Nanobody substitutions against a DnaA N-terminal domain-containing protein

A glutamate in a short helix near the target's C-terminus marks this site, with the nanobody's CDR2 gathered around it. The target is a DnaA N-terminal domain-containing protein from Calidifontibacillus erzurumensis, and the binder is a 115-residue VHH. Every structure and binding verdict here comes from computation, not experiment.

Target sequence: MEKTNAKKAGTCVLYSIQKGAIDSKELQQLWTKVQNHLENQLSKQSYETWVKPTELLEINHFKRETIIAVPNEFAQDWLQSRYTKIFKEALYNVTNCCFRVIFVERKEAES

Starting binder: QVQLVESGGALVQPGGSLRLSCAASGFELRYVNPRWYRQAPGKEREWVAGMTFYRGRKSYEDSVKGRFTISRDDARNTVYLQMNSLKPEDTAVYYCNVRRGGEYWGQGTQVTVSS

Modelled complex:
Amino acid sequence: MEKTNAKKAGTCVLYSIQKGAIDSKELQQLWTKVQNHLENQLSKQSYETWVKPTELLEINHFKRETIIAVPNEFAQDWLQSRYTKIFKEALYNVTNCCFRVIFVERKEAES
Amino acid sequence: QVQLVESGGALVQPGGSLRLSCAASGFELRYVNPRWYRQAPGKEREWVAGMTFYRGRKSYEDSVKGRFTISRDDARNTVYLQMNSLKPEDTAVYYCNVRRGGEYWGQGTQVTVSS
């Protein structure tokens, strides 16, 4: 059960880097940690409105991007405008790596 | 800052083709869903085509489906509308649009299809 800490310039640590992708279970576990971090920092109302409905769809280590599904266009625009920094900080707290946060409507993300 | 500039509108004969461009500045087009609208004289502005950034899914108003194609070039930060088999009813001012902390519109480019 050994996990290799992946580091670049000593800044980024993920529990598992599989060939080209993190699996869906690891993705969900990662997102739960990010959401728990944000729950501890936000009011109950803000958390339930803006964070609880989110889902991590992708994390791209090469581009340092995360794709986050949100319920609708209003949420996408609001989160992009107001919550980018707090999500980036939560991701940094969990992964020790800086990621861009990109919010996508849930319906656009579905095939 | 955030700016959209359409170009490529012209007078063309029915059956002709035209490619419109929408150059974006002040933001990366890669992360937004661009849309094309048009407004004919005396009519409300109507949606024509859209494209999503995440899956690249394209959608079209029924009357242009099969004739128009939306596309983008992220390196040039530009969205295109390829218009084929043009008809007089396609005559309108064409606008590009994005949502990015509010809605943004270009100035429009005139397309005239004369029979």

Numbering is sequential along each chain, not by an antibody scheme. The glutamate is the target's Glu108. Near it lie strands carrying the hydrophobic Ile67, Ile102 and Val104, and a helix carrying Glu73, Asp77 and Gln80. Substituted residues always belong to the binder, and their contact partners to the target. Each trial modifies the incumbent, the best design so far, and is compared with it.

Trial 1 changes Arg35 to Phe and Tyr54 to Gly. Arg35, in CDR1, forms a salt bridge with Glu73. Tyr54, in CDR2, hydrogen-bonds to Glu58, packs against Glu58, Ile67, Val104, Glu108 and Ala109, and bonds to Glu108 through a backbone hydrogen bond. The predicted outcome for binding is a decline. No reliable pose emerges, and losing either the charge or the broadly packed ring could be responsible.

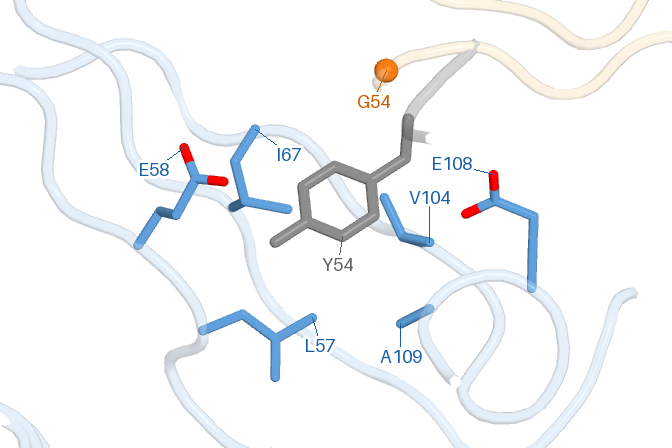
Tyr54 to Gly, overlaid on the incumbent's pose near target Glu58, Ile67 and Val104, with the old side chain gray, the new one orange and target residues blue. These views use one predicted model apiece and draw its polar contacts as dashes; some don't hold up in repeat predictions, and the text doesn't count them.

Trial 2 takes Phe53 to Trp and Tyr54 to His. Phe53, also in CDR2, rests on Ile102 and Val104 beside the tyrosine. With these introduced, predicted affinity falls. The variant cannot be placed with confidence. Tryptophan may crowd the patch, or histidine may cover it too poorly.

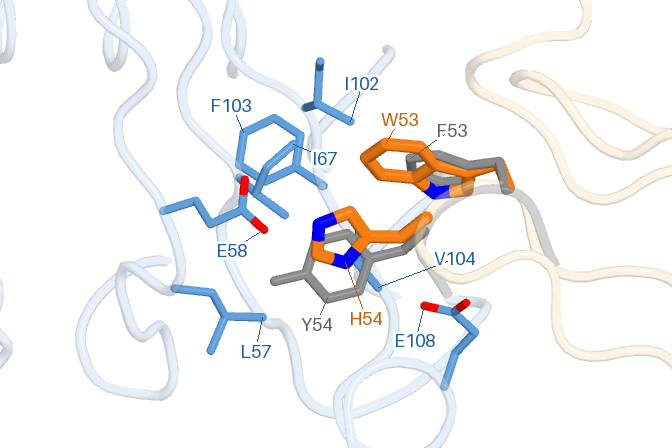
Phe53 to Trp and Tyr54 to His, overlaid on the incumbent's pose near target Ile67, Ile102 and Val104.

Trial 3 pairs Tyr31 to His with the binder's Arg100 to Leu. Tyr31, in CDR1, hydrogen-bonds to Glu65 and packs on Ile102, while the CDR3 arginine only grazes Asp77. This variant is predicted to bind more loosely. Its pose is uncertain, but a smaller polar ring plausibly suits Ile102 less well.

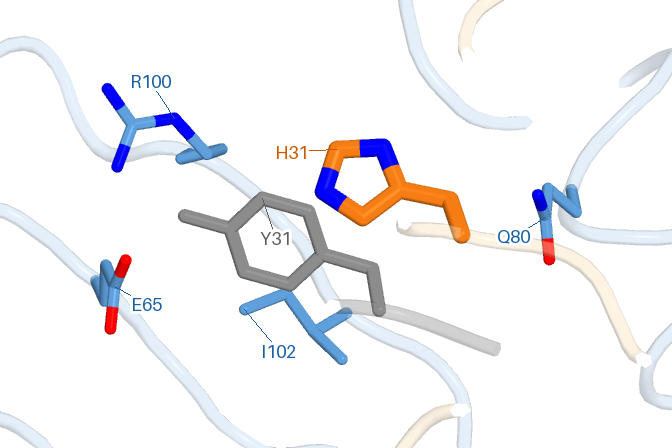
Tyr31 to His near target Glu65, Gln80 and Ile102.

Trial 4 changes Thr52 to Arg and Tyr54 to Thr. Thr52, in CDR2, packs against and hydrogen-bonds to Glu108, and Tyr54 spans Glu58 to Ala109. The result is a decline in predicted binding. There is no dependable pose, and any benefit of charge at 52 cannot be separated from removal of the ring.

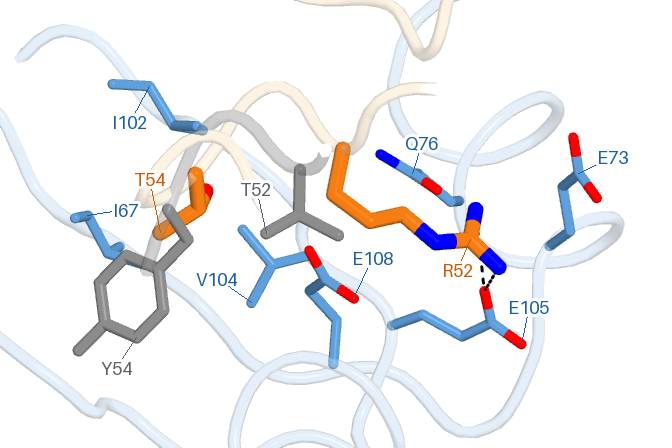
Thr52 to Arg and Tyr54 to Thr near target Glu73, Val104 and Glu108.

Trial 5 takes Tyr54 to Phe and Arg55 to Leu. The tyrosine hydrogen-bonds to Glu58, and Arg55, in CDR2, makes backbone-mediated hydrogen bonds with Glu108 and Ala109. With both in place, computed affinity drops. The binder's position is unresolved. Phenylalanine lacks the hydroxyl to offer Glu58, which is one possible cause.

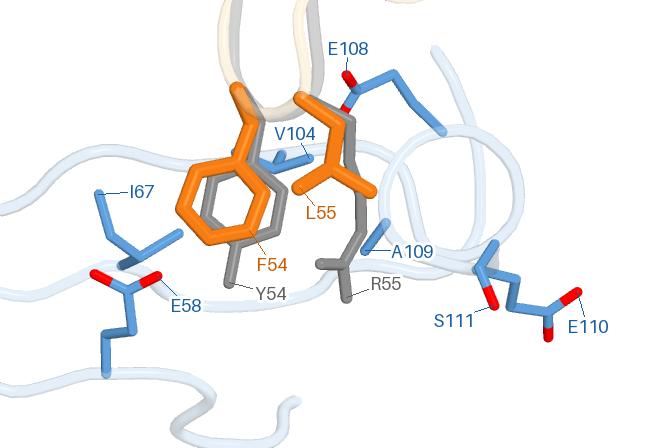
Tyr54 to Phe and Arg55 to Leu, overlaid on the incumbent's pose near target Glu58, Glu108 and Ala109.

Trial 6 combines Thr52 to Pro with Gly101 to Asn. Thr52 touches Glu108, and the backbone of Gly101, in CDR3, hydrogen-bonds to Asp77. The variant is expected to hold the target more loosely. No convincing complex appears. Both substitutions restrict backbone geometry, so either loop may be distorted.

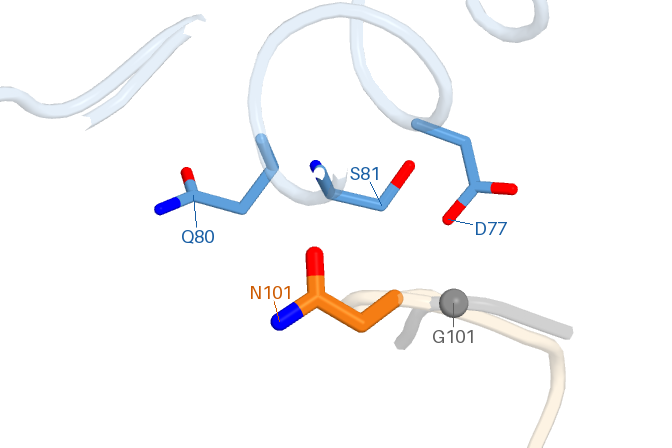
Gly101 to Asn near target Asp77, Gln80 and Ser81.

Trial 7 changes Tyr31 to Ile and Phe53 to Met. Both rings pack on Ile102, with Tyr31 also reaching Glu65 and Phe53 reaching Val104. The predicted outcome is an improvement, and this design becomes the incumbent. Ile31 packs on Gln80 and Ile102, and Met53 on Val104. The binder's Arg30 no longer sits near the like-charged Lys63, and Gly102 loses its backbone bond to Asp77. Aliphatic side chains may fit this surface better, though neither substitution can be credited alone.

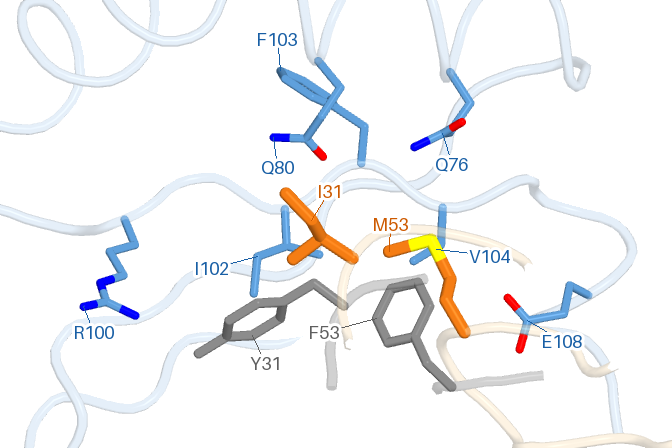
Tyr31 to Ile and Phe53 to Met near target Gln80, Ile102 and Val104.

Trial 8 takes Tyr54 to Phe and Arg57 to Lys. Tyr54 still bonds to Glu58, and Arg57, in CDR2, hydrogen-bonds to the backbone of Glu108 and Glu110. With these introduced, predicted affinity falls. The pose is unreliable. Both substitutions look conservative, yet each removes hydrogen-bonding groups that may matter.

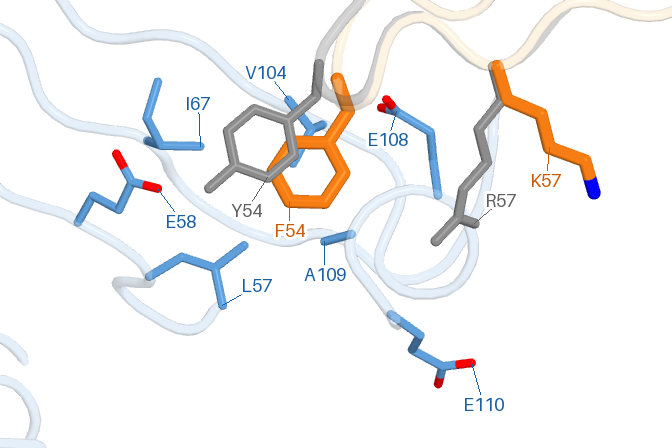
Tyr54 to Phe and Arg57 to Lys, overlaid on the incumbent's pose near target Glu58, Glu108 and Glu110.

Trial 9 pairs Met53 to Lys with Arg55 to His. Met53 lies on Val104, and Arg55 packs against and hydrogen-bonds with Glu108 and Ala109. This variant is predicted to bind far more loosely. It has no trustworthy pose, but placing a charge against hydrophobic Val104 is a likely cost.

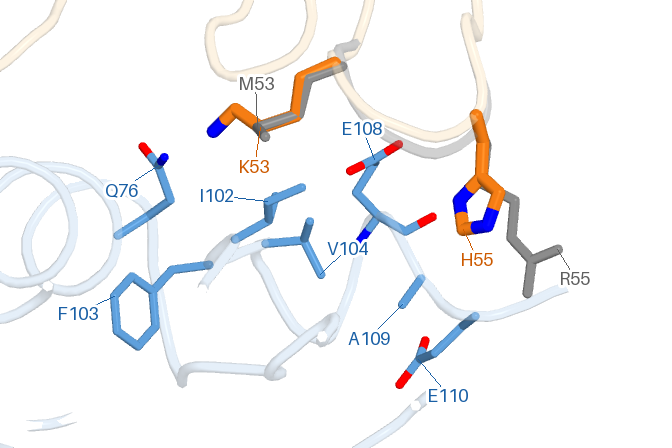
Met53 to Lys and Arg55 to His, overlaid on the incumbent's pose near target Val104, Glu108 and Ala109.

Trial 10 changes Ile31 to Tyr and Arg55 to Lys. Ile31 packs on Gln80 and Ile102, and Arg55 on Glu108 and Ala109. The computed outcome for binding is a decline. Placement is again uncertain. The result fits a preference for isoleucine at 31, although the lysine could contribute.

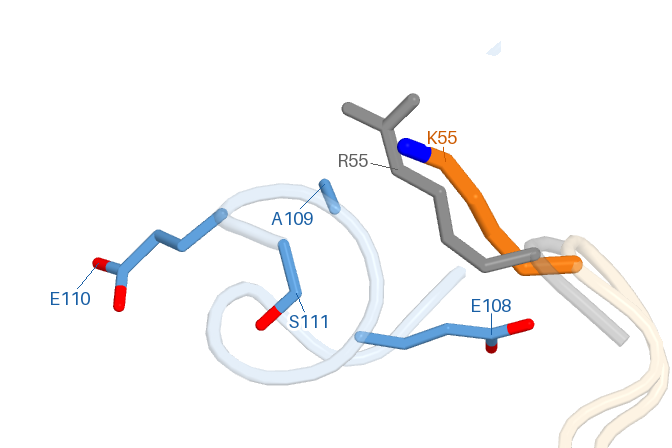
Arg55 to Lys near target Glu108, Ala109 and Glu110.

Trial 11 takes Val32 to Tyr and Arg55 to Leu. Val32, in CDR1, has no persistent contact, while Arg55 engages Glu108 and Ala109. With both introduced, predicted affinity rises, giving a new incumbent. Tyr32 packs on Gln80 and Leu55 on Ala109. Met53 extends to Ile102, and Gly102 regains its bond to Asp77. Added packing probably helps, though the credit cannot be divided. Leucine is tolerated at 55 here, which casts suspicion on Phe54 in trial 5.

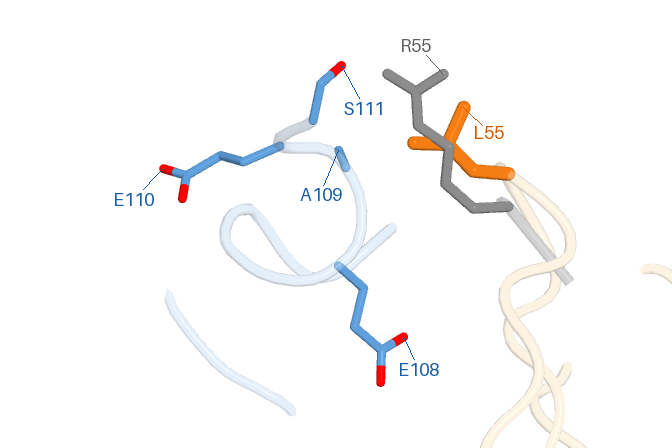
Arg55 to Leu near target Glu108, Ala109 and Glu110.

Trial 12 is Thr52 to Lys alone. In the incumbent, the threonine simply packs on Glu108. The variant is predicted to bind far more tightly and becomes the incumbent. Lys52 keeps that packing and forms salt bridges with Glu73 and Glu105, while the binder's Arg57 gains one with Glu108. Met53 leaves Ile102, and Gly102 lets go of Asp77. The long, positive side chain apparently reaches carboxylates that threonine cannot.

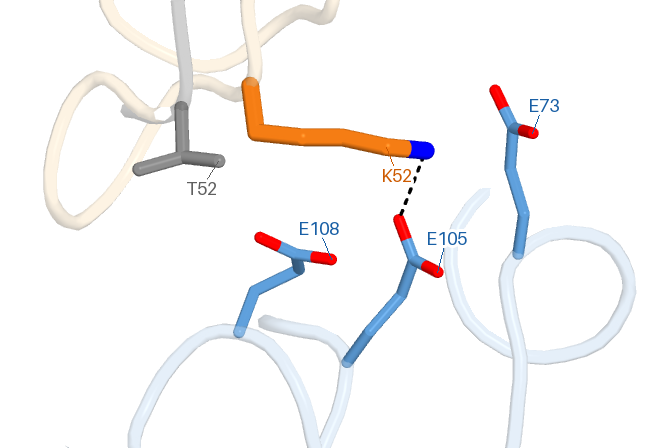
Thr52 to Lys among target Glu73, Glu105 and Glu108.

Trial 13 changes Ile31 to Val, shortening the side chain that packs on Gln80 and Ile102. The predicted effect on binding is a decline. Val31 keeps Ile102 but loses Gln80, suggesting that isoleucine's extra carbon lets it span the helix and strand.

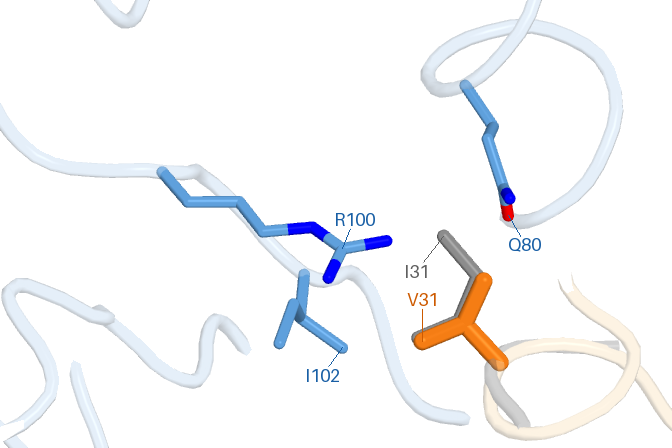
Ile31 to Val near target Gln80 and Ile102.

Trial 14 takes Arg30 to Ser and the binder's Arg100 to Phe. Arg30, in CDR1, forms a salt bridge with Glu65 but lies near the target's like-charged Arg100. The CDR3 arginine brushes Asp77 and Ser81. With these introduced, computed affinity falls sharply. Ser30 has no lasting contact, and Phe100 makes a backbone hydrogen bond to Asp77. Leu55 loses Ala109, and Gly101 its bond to Ser81. The lost salt bridge may outweigh any relief from repulsion, but the phenylalanine could share the blame.

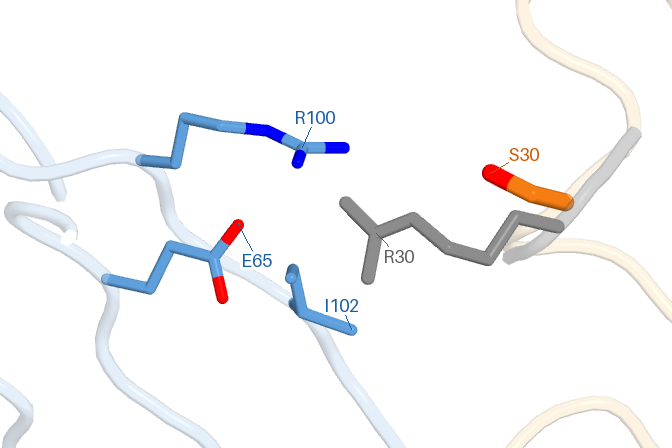
Arg30 to Ser near target Glu65 and Arg100.

Trial 15 pairs Ile31 to Ala with Lys52 to Arg. Ile31 spans Gln80 and Ile102, and Lys52 bridges Glu73 and Glu105. This variant is expected to bind much more loosely. Ala31 makes only a backbone hydrogen bond to Gln76. Arg52 pairs with Glu108 instead and comes near the like-charged Lys107. Met53 gains packing on Glu105 and Glu108, but the binder's Asn33, Arg99 and Gly101 lose contacts with Gln76, Asp77 and Ser81, respectively. Lost packing and a misplaced charge both seem plausible causes.

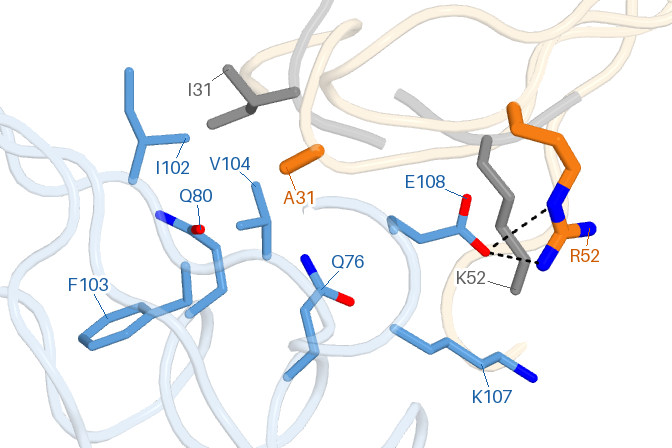
Ile31 to Ala and Lys52 to Arg near target Gln76, Ile102, Lys107 and Glu108.

Trial 16 changes Glu28 to Thr and Arg57 to Lys. Glu28, in CDR1, forms a salt bridge with the target's Arg100. Arg57 packs and pairs with Glu108 and hydrogen-bonds to the backbone of Lys107, Glu108 and Glu110. The predicted outcome is a large decline. Thr28 holds no stable contact, and Lys57 only skims Glu108. The binder's Tyr54 and Leu55 gain contacts with Glu108, while Tyr32 leaves Gln80 and Leu55 leaves Ala109. Lysine probably cannot reproduce the guanidinium's network, though the lost charge at 28 may suffice.

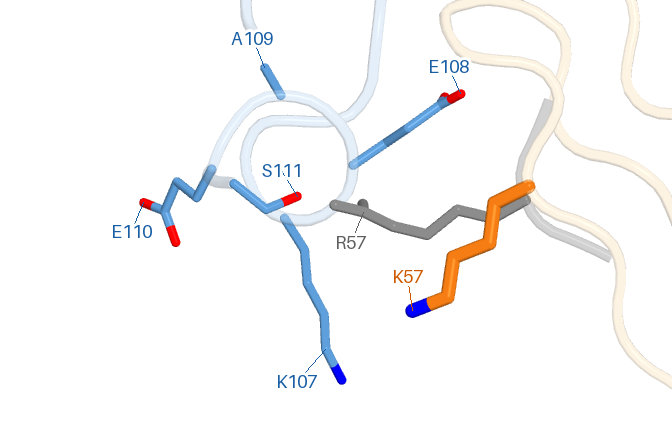
Arg57 to Lys near target Lys107, Glu108 and Glu110.

Trial 17 takes Tyr32 to Ala and Arg35 to Leu. Tyr32 packs on Gln80, while Arg35 now has only marginal contact with Glu73. With both in place, predicted affinity drops steeply. No credible pose is found. Losing the ring is the more obvious suspect, but removing a positive charge near Glu73 may also hurt.

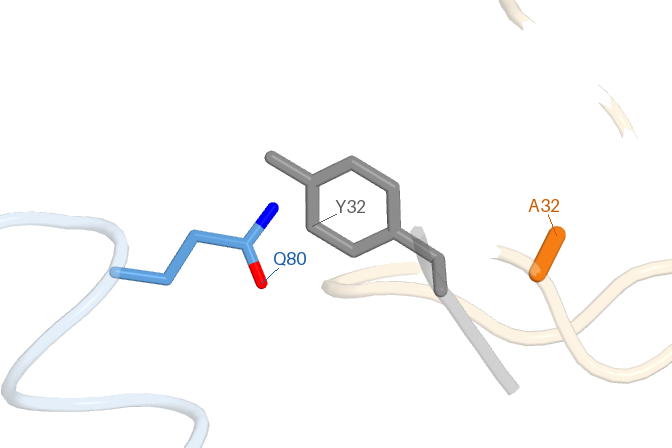
Tyr32 to Ala beside target Gln80.

Trial 18 is Glu28 to Gln alone, at the residue paired with the target's Arg100. The variant is predicted to bind far more loosely. Gln28 keeps no regular contact. Since glutamine has nearly the same shape, the negative charge appears to be what counts, consistent with trial 16.

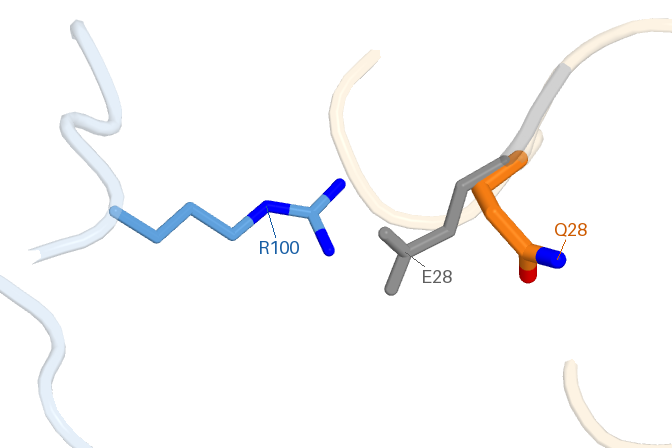
Glu28 to Gln beside target Arg100.

The best design overall comes from trial 12. It carries Tyr31 to Ile, Val32 to Tyr, Thr52 to Lys, Phe53 to Met and Arg55 to Leu. It is predicted to bind far better than the start, with a confidently modelled interface.

Final binder: QVQLVESGGALVQPGGSLRLSCAASGFELRIYNPRWYRQAPGKEREWVAGMKMYLGRKSYEDSVKGRFTISRDDARNTVYLQMNSLKPEDTAVYYCNVRRGGEYWGQGTQVTVSS

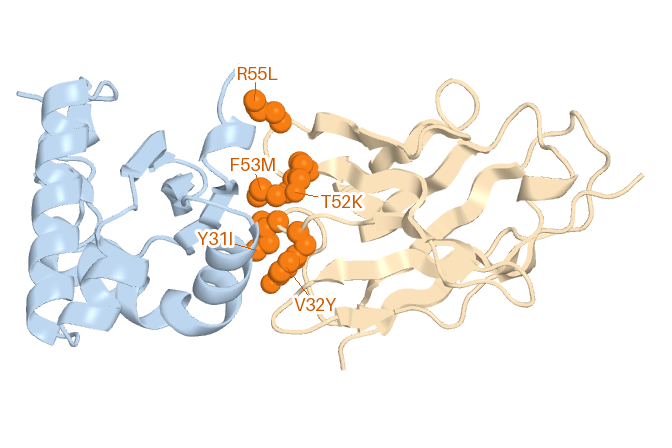
The final complex, with the target pale blue, the binder pale orange and side chains that differ from the start as orange spheres.

The predictions favor well-placed charges around a hydrophobic center. Single substitutions give the clearest support: lysine at binder position 52 for the target's Glu73 and Glu105, glutamate at 28 for the target's Arg100, and isoleucine at 31 for Gln80 and Ile102. Paired substitutions suggest keeping Tyr54 for Glu58 and the Ile67 and Val104 patch, Arg57 for Glu108 and the neighboring backbone, and Arg30 for Glu65. They also support an aromatic ring at 32 for Gln80 and nonpolar side chains at 53 and 55 for Val104 and Ala109. The binder's Asn33, Arg99 and Gly101 complete the modelled interface along the helix bearing Gln76, Asp77 and Ser81.

The predictions argue against neutralizing position 28 or shrinking 31 and, less directly, against charging 53, replacing Tyr54, or treating lysine and arginine as interchangeable at 52 and 57.